A nanobody against the thioesterase PaaI

The nanobody covers a set of strands and an adjoining loop on the bacterial hydroxyphenylacetyl-CoA thioesterase PaaI. The strands mix valines with charged side chains, while the alanines and glycine of the loop leave its backbone accessible. All structures and effects on binding described here come from a computer model's assessment of the interface, not from measurement.

Target sequence: MTDPHAPDDALATAAGDALYARDRTAHHLGIRLDAIAPGYARMSLTVQEWMLQGHDMCHGGIMFALADTAMAFASNSRGTSHVALNANIDFLRPAFAGETLVAEAREGNRTRRTGMYDVSIVNAAGETVCHFRGRTYGTGAPVIRDETT

Starting nanobody: QVQLQESGGGLVQPGGSLRLSCAASGRIDDNSYMGWFRQAPGKGREFVASIWGSESLTDYTDSVKGRFTISRDNAKNTMYLQMNNLKPEDTATYYCARRGSLLITSGGRPEMHWGQGTQVTVSS

Folding the sequences together gives this model.
Amino acid sequence: MTDPHAPDDALATAAGDALYARDRTAHHLGIRLDAIAPGYARMSLTVQEWMLQGHDMCHGGIMFALADTAMAFASNSRGTSHVALNANIDFLRPAFAGETLVAEAREGNRTRRTGMYDVSIVNAAGETVCHFRGRTYGTGAPVIRDETT
Amino acid sequence: QVQLQESGGGLVQPGGSLRLSCAASGRIDDNSYMGWFRQAPGKGREFVASIWGSESLTDYTDSVKGRFTISRDNAKNTMYLQMNNLKPEDTATYYCARRGSLLITSGGRPEMHWGQGTQVTVSS
């Protein structure tokens, strides 16, 4: 017998694949979709030399983009399109070239038209590099586009 | 809370192999972080290897790359560290660890949860 959550998991995978195929920013930055489930996404990025800011650490904007992307996938994992409405980030530890950073996004709350997501960016040693909290707004459109409409 | 128990440590000659296991007393999130750390006498605890979920998203400290392999069996709630071509410098107490949940009451930072440790001694 299959997992009772299999239809929701299958939808999350399909939504993630569809969204990732269109995400030109994620591909340009080297952000990878590592896992997705209803209300959850895990994304990763390896810090490259060009991403370093003037103090020789990973630019906060790159880490923000990673966290924001993880929220986008978590919020779209249920098949309905969501877009970012608001976000706040705390930068807790530096990251350096060659490090792989992992963003783990979890849905905290979902109302009629909004969602709230917590994202942690984590280094190889399991230390939290960033905390990110964001809100999303549901557009009403499907994430998975119908070829015939 | 889930308890972590290491096993598989021991005395081995240089060039030998050991396989460490880290068994969890209950279910751990299939997608979560687990890792191996080690502490030699007189030194701080250092990162050895990490794994996210049961897939191959892994990381290793430079001194063990190519010699150690981390793996994880979510169905058994167990993580492994296969240690090959062991060197005297690998002598340490080895700890498994996992990230706790993203607890609201923890000030926004998940806590690391540690096992009790298992001794690995590499000597002739």

Numbering runs sequentially along each chain, without an antibody scheme. Every edit is on the binder, and each variant is built on and compared with the working design, the best so far.

Y33R/R99F changes two residues facing the target loop. In CDR1, Y33 lies against target A124, A125 and G126 and hydrogen-bonds to their backbone. In CDR3, R99 rests on target V122 and G126 and bonds to T128 and the G126 backbone. The pair is predicted to be severely damaging. No reliable pose emerges, perhaps because arginine lacks the tyrosine ring and phenylalanine cannot supply arginine's hydrogen bonds.

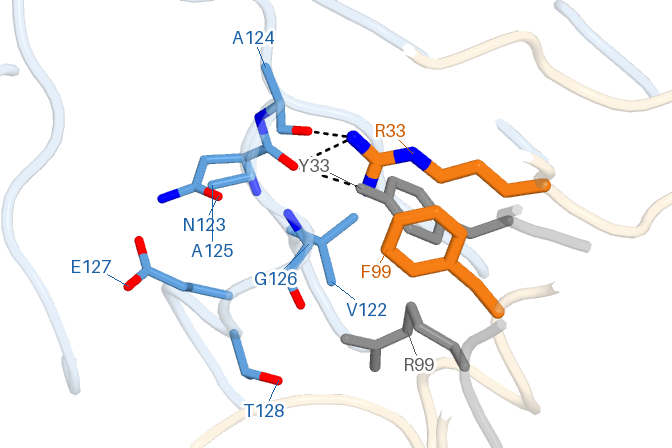
Y33R/R99F beside target V122 to T128, with old side chains gray, new ones orange and target residues blue. These views use one predicted model apiece and draw its polar contacts as dashes; the text follows the consensus of the predictions, so the two can differ.

Y33L/R109L replaces the same loop-binding tyrosine along with R109 in CDR3, which has no steady target contact. The predicted effect is damaging. L109 reaches target T128 and H131, but L33 only grazes the loop, and binder N31 loses a backbone hydrogen bond to target R42. Losing the tyrosine's packing and bonds probably outweighs the added contact.

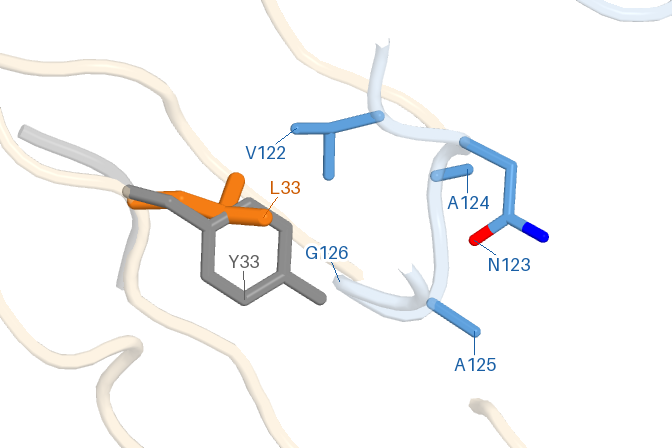
Y33L beside target V122 to G126.

L57F/G108V enlarges L57 in CDR2, which brushes target D34, R42, S44 and V102, and binder G108 in CDR3, which has no lasting partner. This is predicted to be highly damaging, and the binder's placement becomes uncertain. The ring may crowd the strands, or valine may restrict a turn that needs glycine.

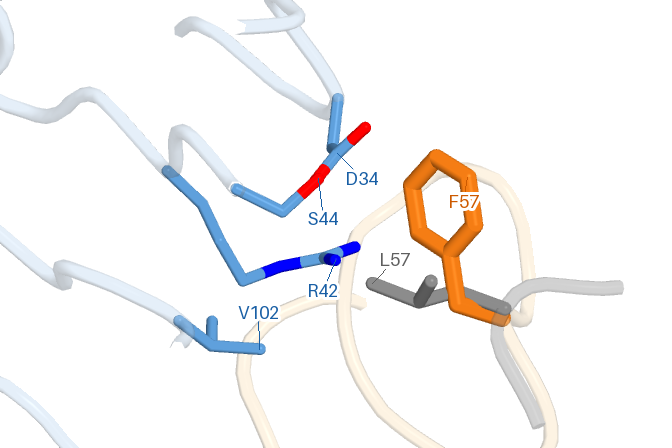
L57F overlaid on the earlier pose, near target D34, R42, S44 and V102.

S54D/L57V shortens the lightly touching L57 and adds an acid at S54, a CDR2 residue without steady contact. The variant is predicted to be advantageous and becomes the working design. D54 forms a salt bridge with target R42, and V57 settles against target V102. Charge pairing and a snugger hydrophobic fit could both contribute.

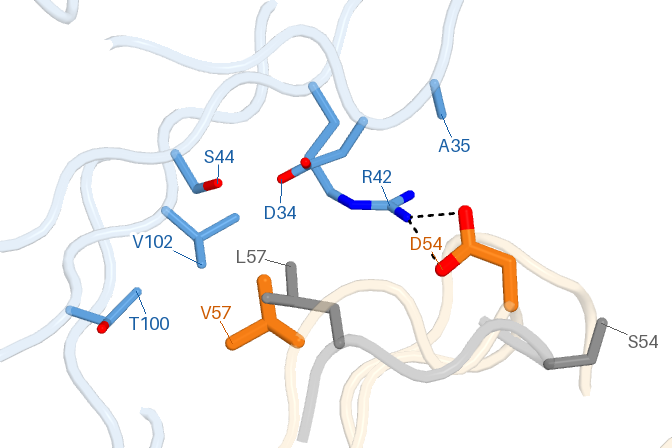
S54D/L57V with target residues including R42, T100 and V102.

T105V/R109W alters two CDR3 residues that have no consistent hold on the target. The edits are predicted to be tolerated, with essentially no change, and are not kept. V105 touches target G108, while W109 lies on target D118, V119 and H131 and hydrogen-bonds to H131. These added contacts do not explain the lack of gain.

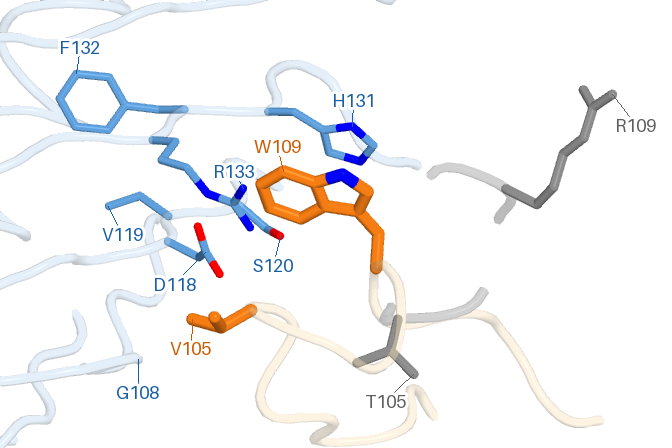
T105V/R109W near target G108, D118, V119 and H131, with the old binder overlaid on the new pose.

I104D/R109W pairs that tryptophan with an edit at I104 in CDR3, which skims target R106. Here the prediction is advantageous, and both edits are carried forward. W109 covers target D118, V119, S120 and H131. D104 has no steady partner, but binder S101 and L102 now engage target E104. Since the previous variant also had W109, D104 may help by reshaping CDR3, or keeping T105 may matter.

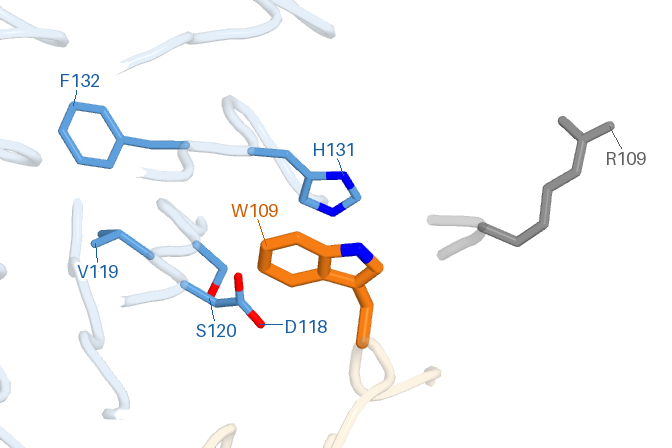
R109W near target D118 to S120 and H131, with the old binder overlaid on the new pose.

N31I/L102S edits CDR1 and CDR3. N31 rests on target Y40 and bonds to R42, while L102 lies against target E104, R106 and V119 and bonds through its backbone to E104 and R106. The combination is predicted to be damaging. I31 keeps both partners, but S102 holds only R106, and binder S101 and T105 lose their bonds to the target. Leucine's bulk may steady this stretch of CDR3.

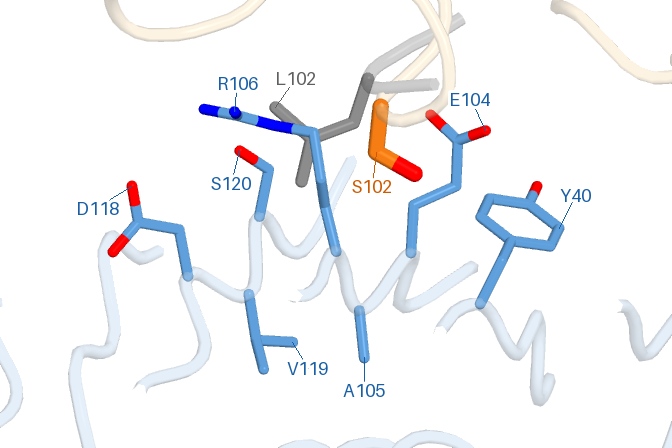
L102S with target residues including E104, R106 and V119.

In S56G/W109F, the CDR2 serine being replaced touches target D34 and bonds to R42, and the tryptophan spans target D118 to S120 and H131. The result is predicted to be very damaging, with no dependable pose. The missing hydroxyl, the smaller ring or both could be responsible.

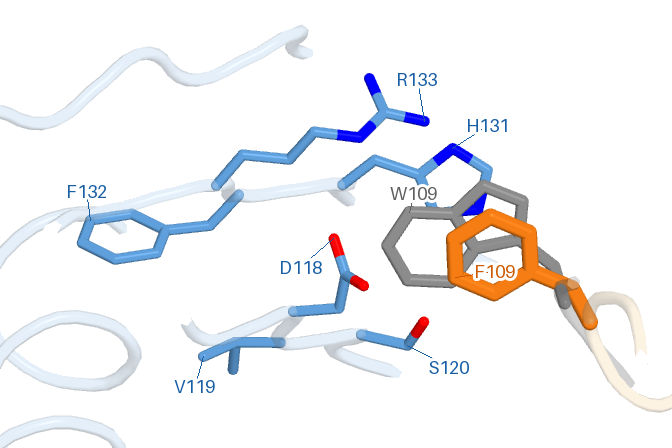
W109F beside target D118 to S120 and H131 to R133.

R99S/L102R removes the arginine that contacts target V122, G126 and T128, and puts another where L102 meets target E104, R106 and V119. A strongly damaging effect is predicted, and the binder cannot be placed with confidence. Serine is probably too short to reach, and R102 may be repelled by target R106 despite the nearby acid.

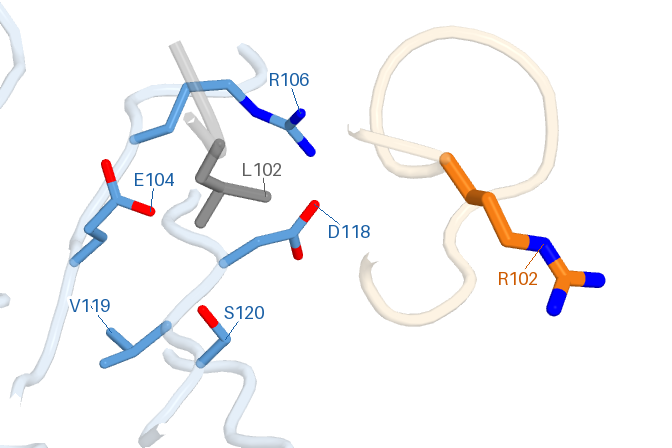
L102R overlaid on the earlier pose, near target E104, R106 and V119.

Y33E/L103I exchanges the tyrosine on the target loop and a CDR3 leucine that leans on target Y40. It is predicted to be severely damaging. No trustworthy pose results, though a flexible, charged glutamate seems a poor substitute for a ring lying on alanines and glycine. The share due to L103I is unknown.

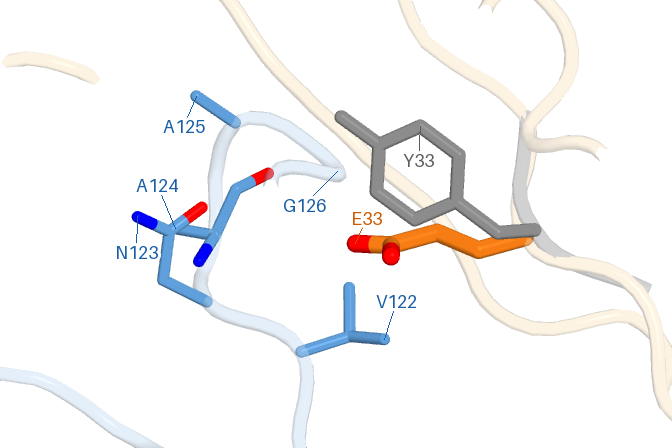
Y33E overlaid on the earlier pose, beside target V122 to G126.

Y33W/T58I enlarges the ring on target A124 to G126 and changes T58 in CDR2, which makes no regular contact. This pair is predicted to be advantageous and joins the working design. W33 lies on target A125 and G126 and bonds to the A124 backbone, and binder L102 gains contact with target A105. Tryptophan plausibly suits the loop because, like tyrosine, it combines a flat face with a hydrogen-bond donor. I58 finds no steady partner but could act indirectly.

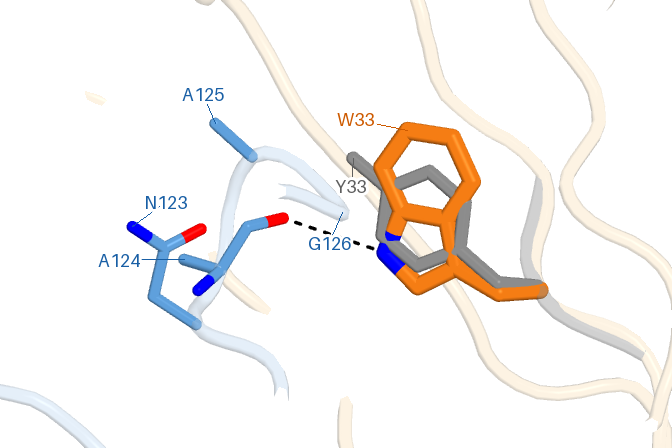
Y33W beside target N123 to G126.

R99F/S101N replaces the arginine linking target V122, G126 and T128, and the CDR3 serine bonded to target E104. The prediction is heavily damaging, and the pose is unresolved. Phenylalanine cannot reproduce the arginine's polar contacts, and asparagine may fit poorly in the serine's place.

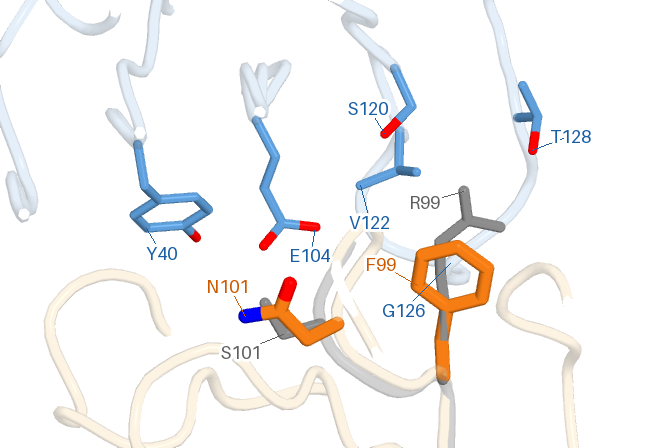
R99F/S101N overlaid on the earlier pose, near target E104, V122, G126 and T128.

S56Y/R99Q puts a ring where S56 meets target D34 and R42, and an amide where R99 bonds to target G126 and T128. Together they are predicted to be very damaging, leaving no convincing pose. Glutamine can donate hydrogen bonds but may lack the reach, while tyrosine may be too bulky.

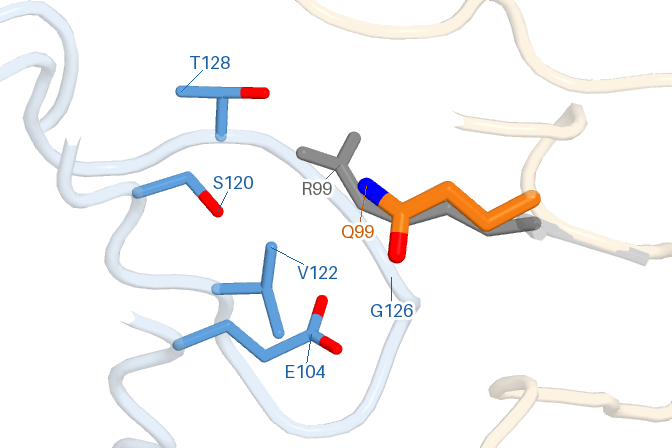
R99Q overlaid on the earlier pose, near target V122, G126 and T128.

N31F/W109L changes the asparagine at target Y40 and R42 and the tryptophan over target D118 to S120 and H131. This variant is predicted to be greatly damaging. F31 touches target A35 and Y40 without the R42 bond, and L109 retains only H131. Binder L103 gains contact with target R106, but binder T105 and G108 lose their bonds to it, and L102 leaves target A105. Reduced coverage and lost hydrogen bonds probably both count.

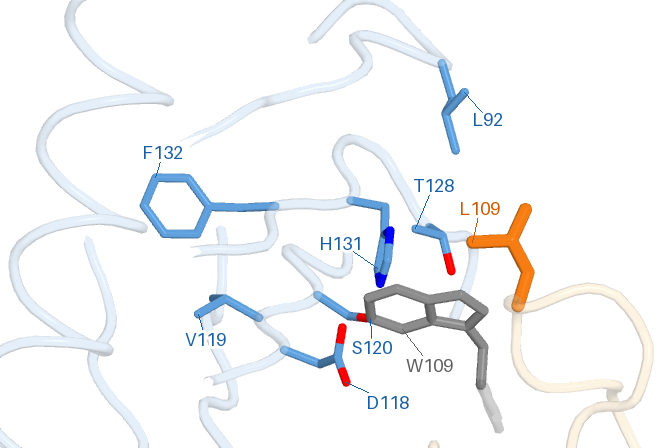
W109L with target residues including D118 to S120 and H131.

R99P/L102I swaps the arginine at target V122, G126 and T128 and the leucine along target E104 to R106. Its predicted effect is severely damaging, and no clear binding arrangement appears. Proline removes the arginine's donors and constrains the backbone, while isoleucine's branching could disturb the backbone bonds at 102.

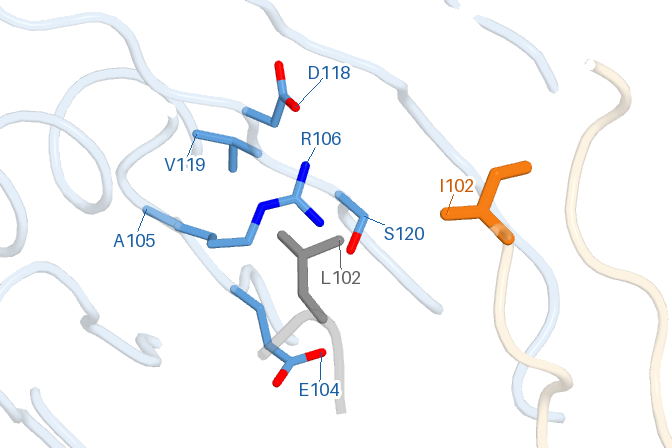
L102I overlaid on the earlier pose, near target E104 to R106 and D118 to S120.

S101K/G107W enlarges two CDR3 residues: S101, bonded to target E104, and G107, in glancing contact with target R106, D118 and R133. The edits are predicted to be highly damaging. Neither new side chain finds a steady partner, despite lysine's potential to pair with E104. Binder L102 also loses its backbone bonds and its contact with target A105, suggesting that the added bulk displaces CDR3.

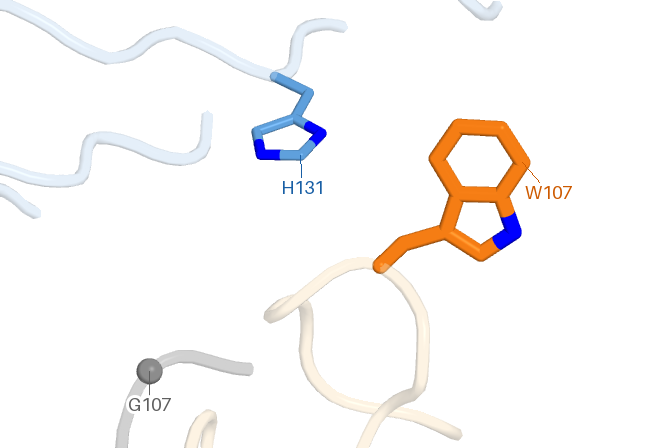
G107W near target H131, with the old binder overlaid on the new pose.

The best design overall carries Y33W/S54D/L57V/T58I/I104D/R109W. It is predicted to be far better than the start, and its interface is modelled with confidence.

Final nanobody: QVQLQESGGGLVQPGGSLRLSCAASGRIDDNSWMGWFRQAPGKGREFVASIWGDESVIDYTDSVKGRFTISRDNAKNTMYLQMNNLKPEDTATYYCARRGSLLDTSGGWPEMHWGQGTQVTVSS

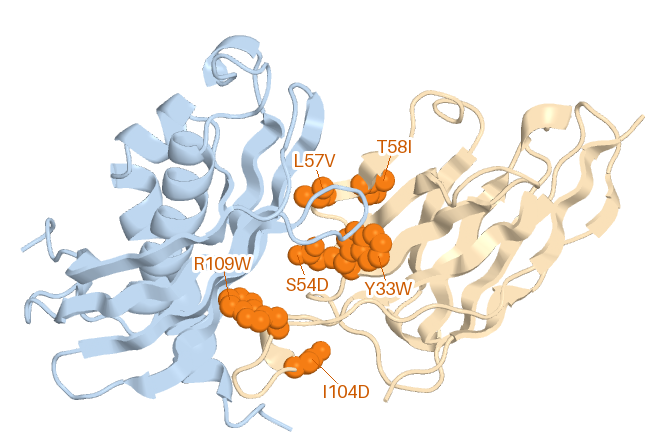
The final complex, with the target pale blue, the binder pale orange and side chains that differ from the start as orange spheres.

The predictions favor a binder that grips the target's A124 to G126 loop with a hydrogen-bonding aromatic at 33 and arginine at 99, supported by binder F37, F47, S50, D59 and M112. Around target R42 and V102, they favor an acid at 54, small polar residues at 31 and 56, and a compact hydrophobic side chain at 57, alongside binder W52. In CDR3, they favor serine at 101 and leucine at 102 against target E104 to R106, and tryptophan at 109 across target D118 to S120 and H131, accompanied by binder D104 and T105.

Because the edits come in pairs, each preference is an inference. The predictions argue against replacing binder R99, removing the ring at 33, shrinking L102 or W109, and adding bulk at 56, 57, 101 or the CDR3 glycines 107 and 108.